A binder for this site has to cover a bulky tryptophan on a loop while accommodating the charged side chains and polar backbone around it. The target is a glutaredoxin-like domain-containing protein from Corynebacterium, and the binder is a helical miniprotein of 71 residues.

Target sequence: MGHLVELMVRATCGSCARVGAQIEPIVAASGSRLVRRDVDADPELAAEYGDRVPVVVIDGEEFACWEVDDEDLAAALADD

Starting binder: SPEIRALIKEGTKLMKQLQDAIDTPKLLEDFKAKAKSFQKVRRLAKAGKTGEALVIVKKTIADLKSILANN

Structure prediction before any mutation:
Amino acid sequence: MGHLVELMVRATCGSCARVGAQIEPIVAASGSRLVRRDVDADPELAAEYGDRVPVVVIDGEEFACWEVDDEDLAAALADD
Amino acid sequence: SPEIRALIKEGTKLMKQLQDAIDTPKLLEDFKAKAKSFQKVRRLAKAGKTGEALVIVKKTIADLKSILANN
Repeated sequence: MGHLVELMVRATCGSCARVGAQIEPIVAASGSRLVRRDVDADPELAAEYGDRVPVVVIDGEEFACWEVDDEDLAAALADD
Repeated sequence: SPEIRALIKEGTKLMKQLQDAIDTPKLLEDFKAKAKSFQKVRRLAKAGKTGEALVIVKKTIADLKSILANN
């Protein structure tokens, strides 16, 4: 238990804020950490994710982009 | 497969256009539905199920073009 969830965002992305608010309670309920990464602060993040924000990455592996299904996320963060 | 990669790239551009155009609850619902379809395409392609991914991505692109054309 205790995954690292990275949400790739841009500062001016309204969808990023909505998805962040959506997943925050789910991540917290699972005992996982949620970290936001501004893709514009890192050229490699901008190159990989910048055209597809928001992107949810779990333990270094891309899980979803643009939208996230609550049940799918909760299941992915449950015991593996 | 160069075909699935090219279609995924095309679909990504269309998803960005739709994301930028969302101004009604209906368009948001359409966006969410197409995002889910596109995520399935990416998972199938990663799993090597290229035939299934091709069927869905082609439909998803056609749907995206229709949504954008009507808005």

All structures and effects on binding here are computed, not measured. Each step mutates the reference, the best binder so far, and is compared with it.

## Step 1: Q19

On binder helix 1, Q19 hydrogen-bonds to the backbone of target V53. What does Q19→M do?

The modelled interaction gets weaker, and the start remains the reference. The variant has no reliable pose, but methionine cannot replace the amide's hydrogen bond, a likely reason for the loss.

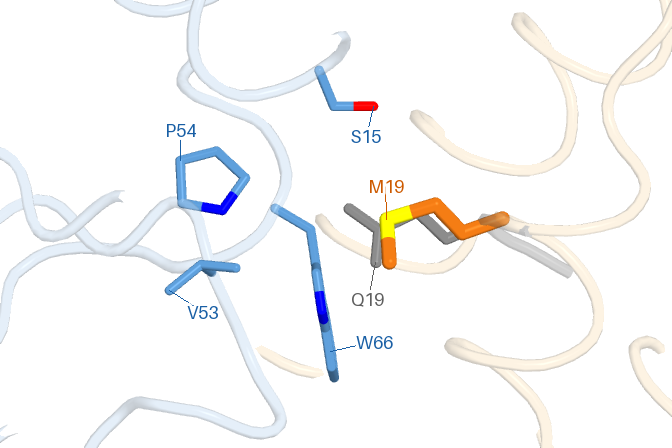
Q19→M laid onto the reference pose, with the old side chain gray, the new one orange and target S15, V53, P54 and W66 blue. The close-ups each come from a single predicted structure, whose polar contacts are dashed; only those that persist from model to model count as bonds in the text.

## Step 2: F31 and R42

On helix 2, F31 rests against target W66 and E67, while R42 pairs with target E62 near the like-charged target R52. How does F31→N/R42→W fare?

It scores below the reference, with its placement uncertain. Asparagine probably covers the target tryptophan poorly, though either mutation could be responsible.

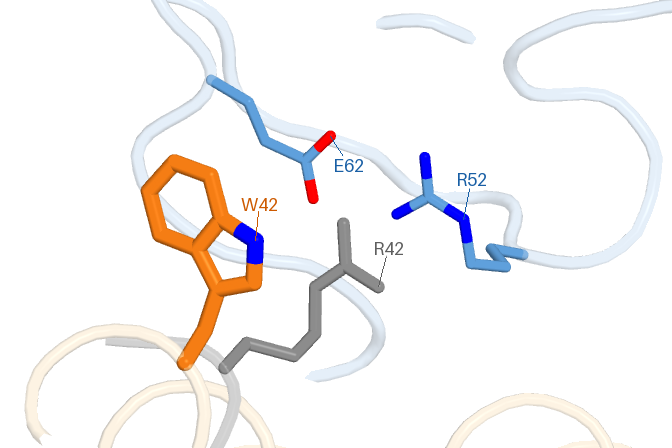
R42→W on the reference pose, beside target R52 and E62.

## Step 3: R43 and I56

Binder R43, on helix 2, grazes target F63, and I56, on helix 3, has no lasting target contact. Does R43→K/I56→E matter?

The modelled interaction is essentially unchanged, so the reference stays. K43 brushes target D72, E56 finds no steady partner, and binder Q39 stops packing against target A64. Both mutated positions seem peripheral.

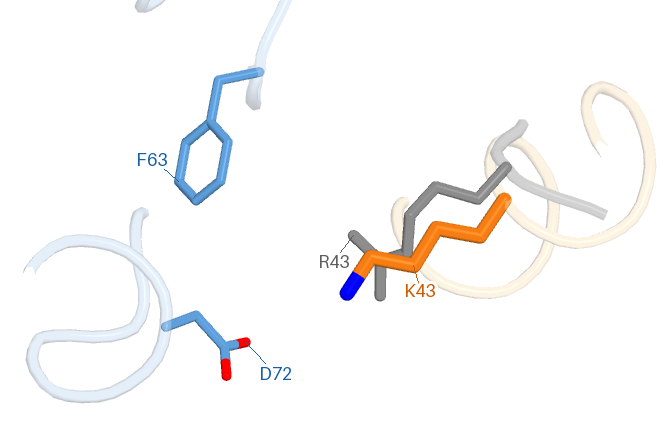
R43→K with target F63 and D72.

## Step 4: K16 and R42

K16, on helix 1, only just reaches target D51, and R42 forms its salt bridge with target E62. What follows from K16→Y/R42→D?

The variant scores below the reference and cannot be placed reliably. Aspartate might repel target E62, or tyrosine might fit poorly near D51, but the pair does not separate these possibilities.

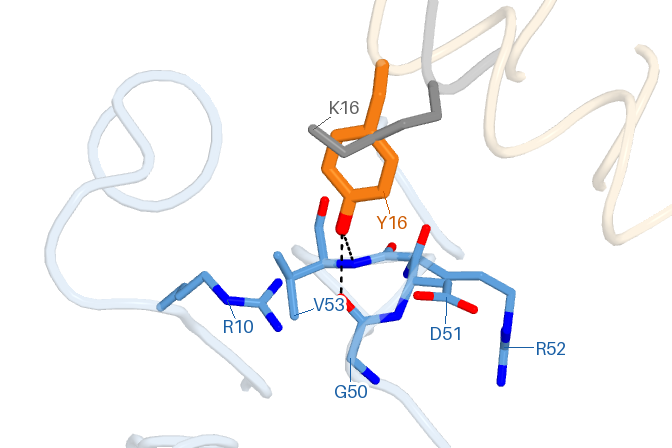
K16→Y among target R10, G50, D51, R52 and V53.

## Step 5: F31 and A35

A turn apart on helix 2, F31 and A35 both lie against target W66 and E67. What happens when F31→Y/A35→I enlarges them?

The modelled interaction becomes much weaker. No dependable pose emerges, so crowding of the target loop by the added hydroxyl or the branched isoleucine is only an inference.

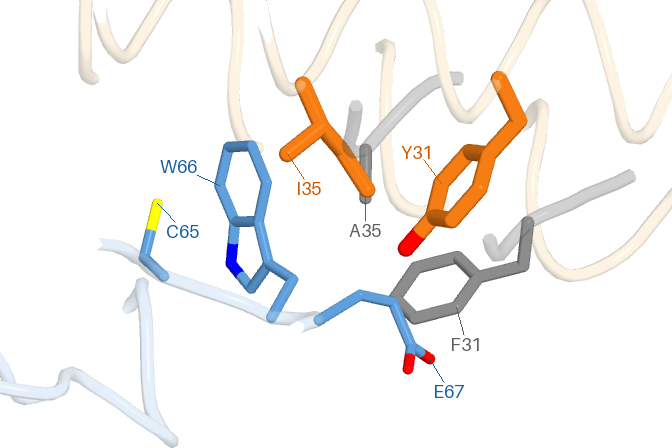
F31→Y/A35→I beside target C65, W66 and E67.

## Step 6: K36 and R42

On helix 2, K36 and R42 form salt bridges with target D69 and E62, respectively. What is the effect of K36→F/R42→N?

The modelled interaction gets stronger, and both mutations enter the reference. F36 lies across target E67, V68 and D69, N42 has no steady contact, and binder K46 loses its bridge to target E61. Broad packing may be worth more than salt bridges that compete with water, and removing R42 may ease repulsion from target R52. Neither mutation can be credited alone.

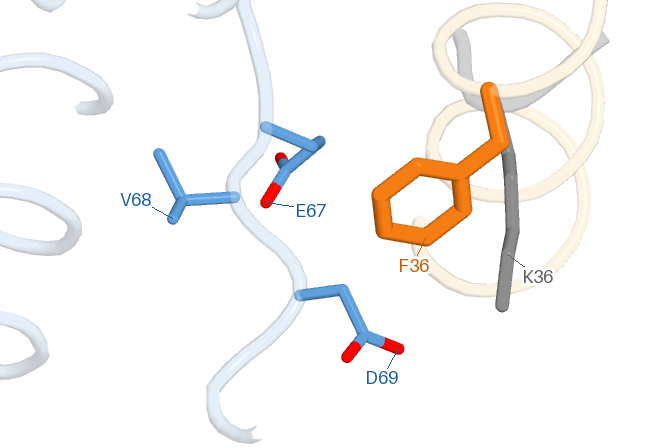
K36→F with target E67, V68 and D69.

## Step 7: Q19 and F36

Binder Q19 now touches target S15 as well as bonding to the V53 backbone, and F36 covers target E67 through D69. Where does Q19→L/F36→D rank?

It scores far below the reference, without a trustworthy pose. Leucine lacks the amide, while aspartate gives up the ring and brings negative charge toward an acidic loop. Both could contribute.

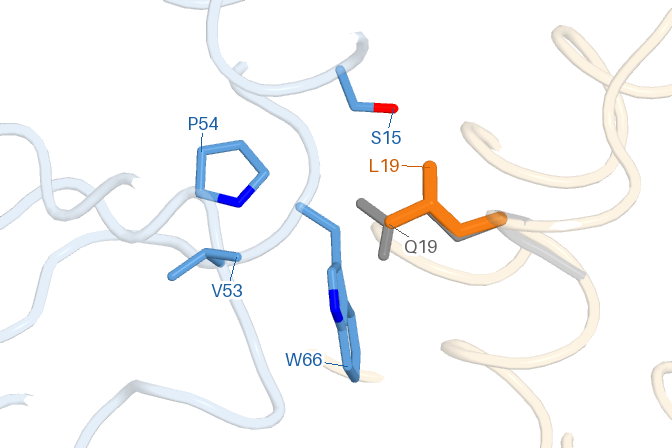
Q19→L on the reference pose, near target S15, V53, P54 and W66.

## Step 8: F31

The ring of binder F31 meets target W66 and E67. How does F31→I, which keeps the position hydrophobic, compare?

The modelled interaction is far weaker. I31 retains only target W66, and the binder shifts. Binder K9 gains a salt bridge to target E48, T12 trades target W66 for C65, and Q19 meets target W66 but loses its V53 hydrogen bond. The flat ring seems to help position the whole binder.

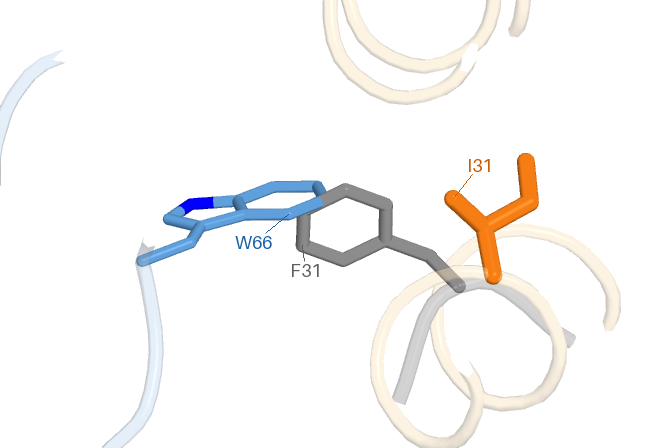
F31→I at target W66, with the earlier binder laid onto the variant's pose.

## Step 9: F38 and Q39

On helix 2, F38 contacts target W66, while Q39 touches target A64 and hydrogen-bonds to the backbone of C65 and E67. What comes of F38→Y/Q39→I?

This pair scores far below the reference and yields no reliable pose. Isoleucine's side chain cannot make those hydrogen bonds, a plausible cause, though tyrosine may also cost something.

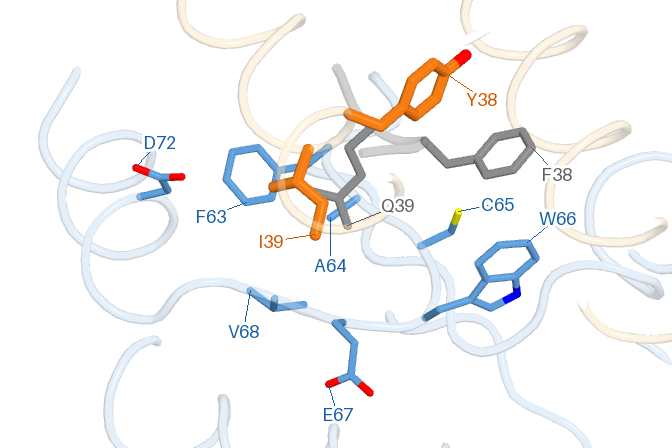
F38→Y/Q39→I with target F63 through V68 and D72.

## Step 10: L28 and A35

L28, on helix 2, lightly touches target R18 and E67, and A35 sits against target W66 and E67. What do the charges of L28→E/A35→K bring?

They make the modelled interaction much weaker and leave the pose unresolved. As in step 5, position 35 may lack room for a larger residue, but neither step isolates it.

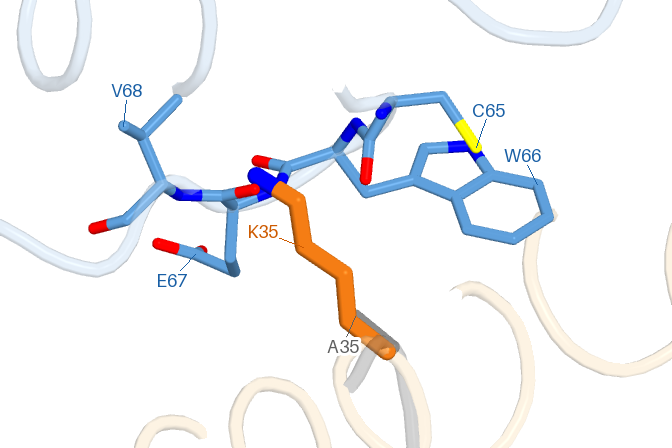
A35→K on the reference pose, beside target C65 through V68.

## Step 11: F31

Leucine branches farther from the backbone than isoleucine does. How does F31→L fare at the binder's contact with target W66 and E67?

It scores far below the reference. L31 keeps target W66 but loses E67, and the pose shifts. Despite new contacts from binder K9 and Q39, T12 leaves target W66 and Q19 loses its bond to target V53. Two aliphatic replacements now suggest that hydrophobicity alone is insufficient here.

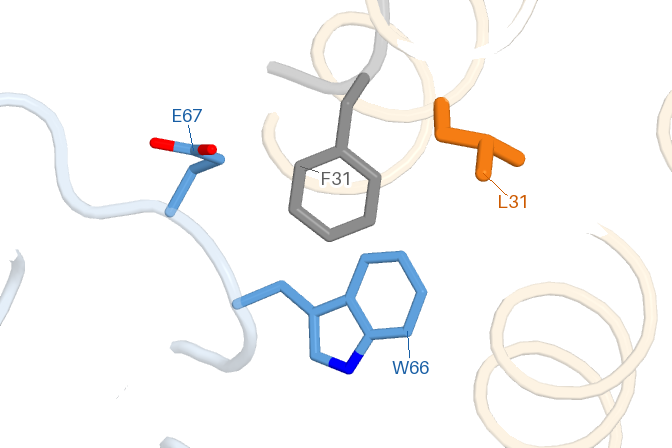
F31→L with target W66 and E67.

## Step 12: K16

Binder K16 makes only glancing contact with target D51. What does K16→L change?

The modelled interaction gets weaker, although L16 packs against target D51 and binder Q19 gains a hydrogen bond to target S15. These contacts do not explain the result. Lysine may offer a longer-range attraction to the aspartate, which tyrosine in step 4 also lacks.

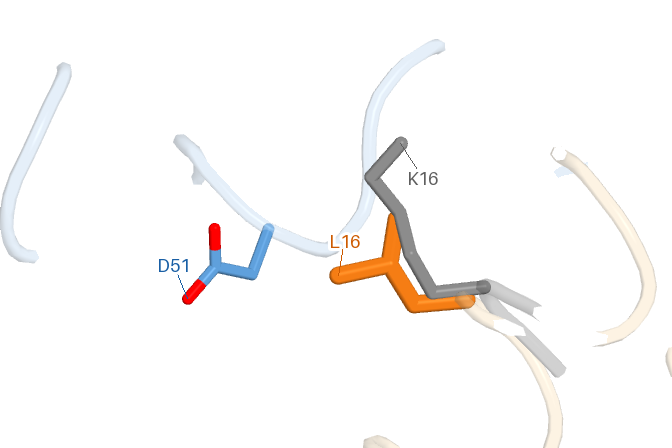
K16→L beside target D51.

## Step 13: F38

Binder F38 sets its ring against target W66. What happens with the flexible side chain of F38→M?

The modelled interaction gets much stronger, and M38 joins the reference. It still contacts target W66, while binder Q39 loses its packing against target A64, so the contacts leave the gain unexplained. Methionine may adapt to the tryptophan more easily than a rigid ring does.

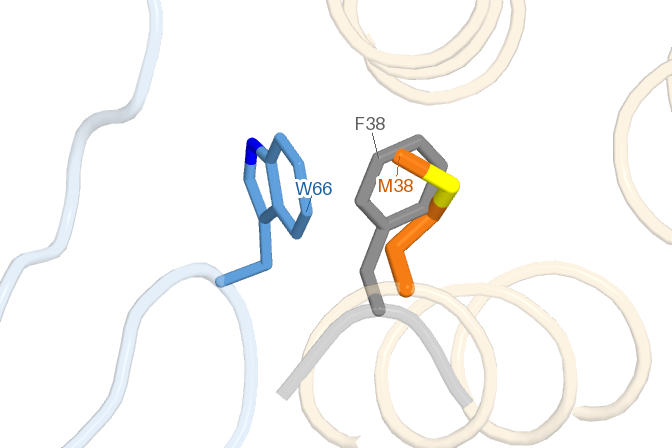
F38→M beside target W66.

## Step 14: M15

From helix 1, M15 also leans on target W66. Does M15→I make a difference?

The variant scores about level with the reference, which keeps M15. I15 maintains the contact, though binder T12 loses target R52 and binder F31 loses target W66. Either hydrophobic side chain appears adequate.

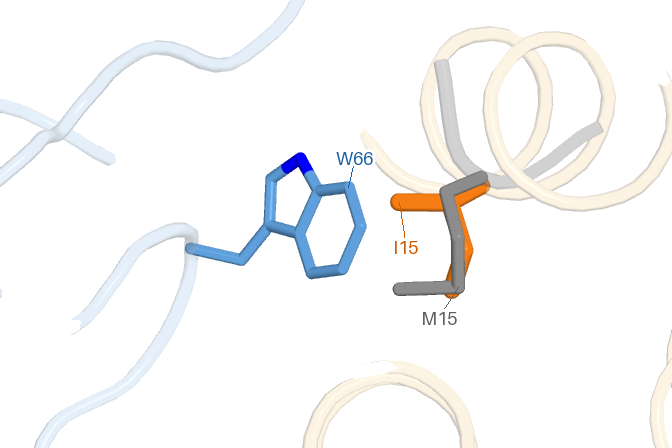
M15→I next to target W66.

## Step 15: Q39

Binder Q39 hydrogen-bonds to the backbone of target C65 and E67. How does another polar residue serve, in Q39→D?

The modelled interaction is much weaker. D39 loses both bonds and merely skims target F63. Aspartate is shorter and cannot donate a hydrogen bond when charged, so glutamine's reach and amide probably matter, consistent with step 9.

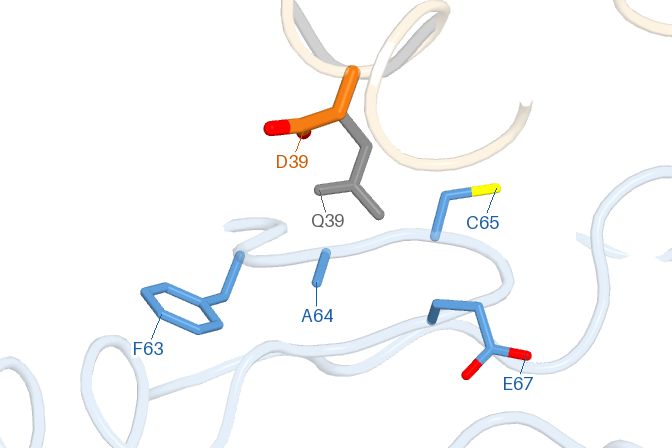
Q39→D with target F63, A64, C65 and E67.

## Step 16: L28

In the current reference, L28 packs against target R18. What results from L28→Q?

It scores below the reference. Q28 exchanges that packing for a hydrogen bond to target E67, binder Q19 switches from packing to hydrogen bonding at target S15, and Q39 regains target A64. The new polar contacts may not repay the cost of displacing water.

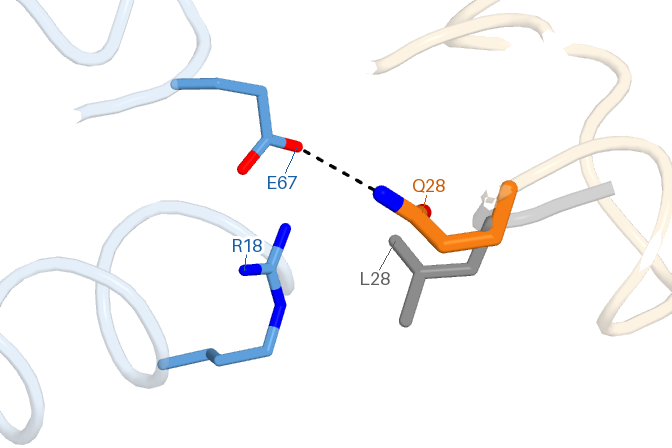
L28→Q with target R18 and E67.

## The resulting design

The best design is that of step 13. It carries K36→F/F38→M/R42→N and scores far above the start, with a confidently predicted interface.

Final binder: SPEIRALIKEGTKLMKQLQDAIDTPKLLEDFKAKAFSMQKVNRLAKAGKTGEALVIVKKTIADLKSILANN

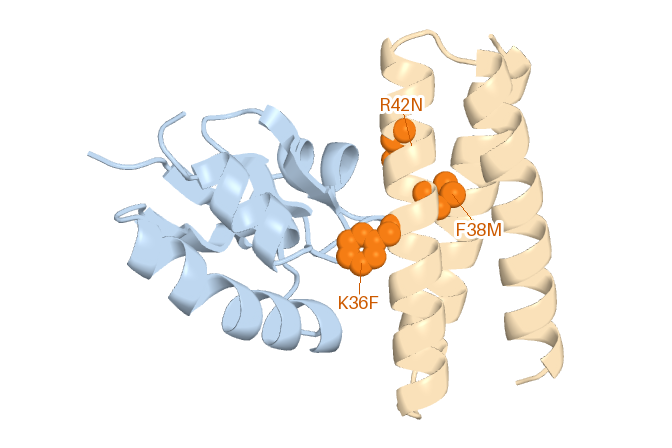
The final complex, with the target pale blue, the binder pale orange and the side chains that differ from the start as orange spheres.

The predictions favor a binder that surrounds target W66 with T12, M15, F31, A35 and M38. Shape matters: position 31 prefers phenylalanine to leucine or isoleucine, 38 prefers methionine to phenylalanine, and 15 accepts methionine or isoleucine. They also favor glutamines at 19 and 39 to bond with the target backbone, leucine at 28 against target R18, and lysine at 16 near target D51.

Paired mutations suggest, less firmly, a small residue at 35, phenylalanine at 36 and asparagine at 42. Avoid replacing the backbone-binding amides or the ring at 31, and be wary of bulk at 35 or negative charge facing the target's acidic loop.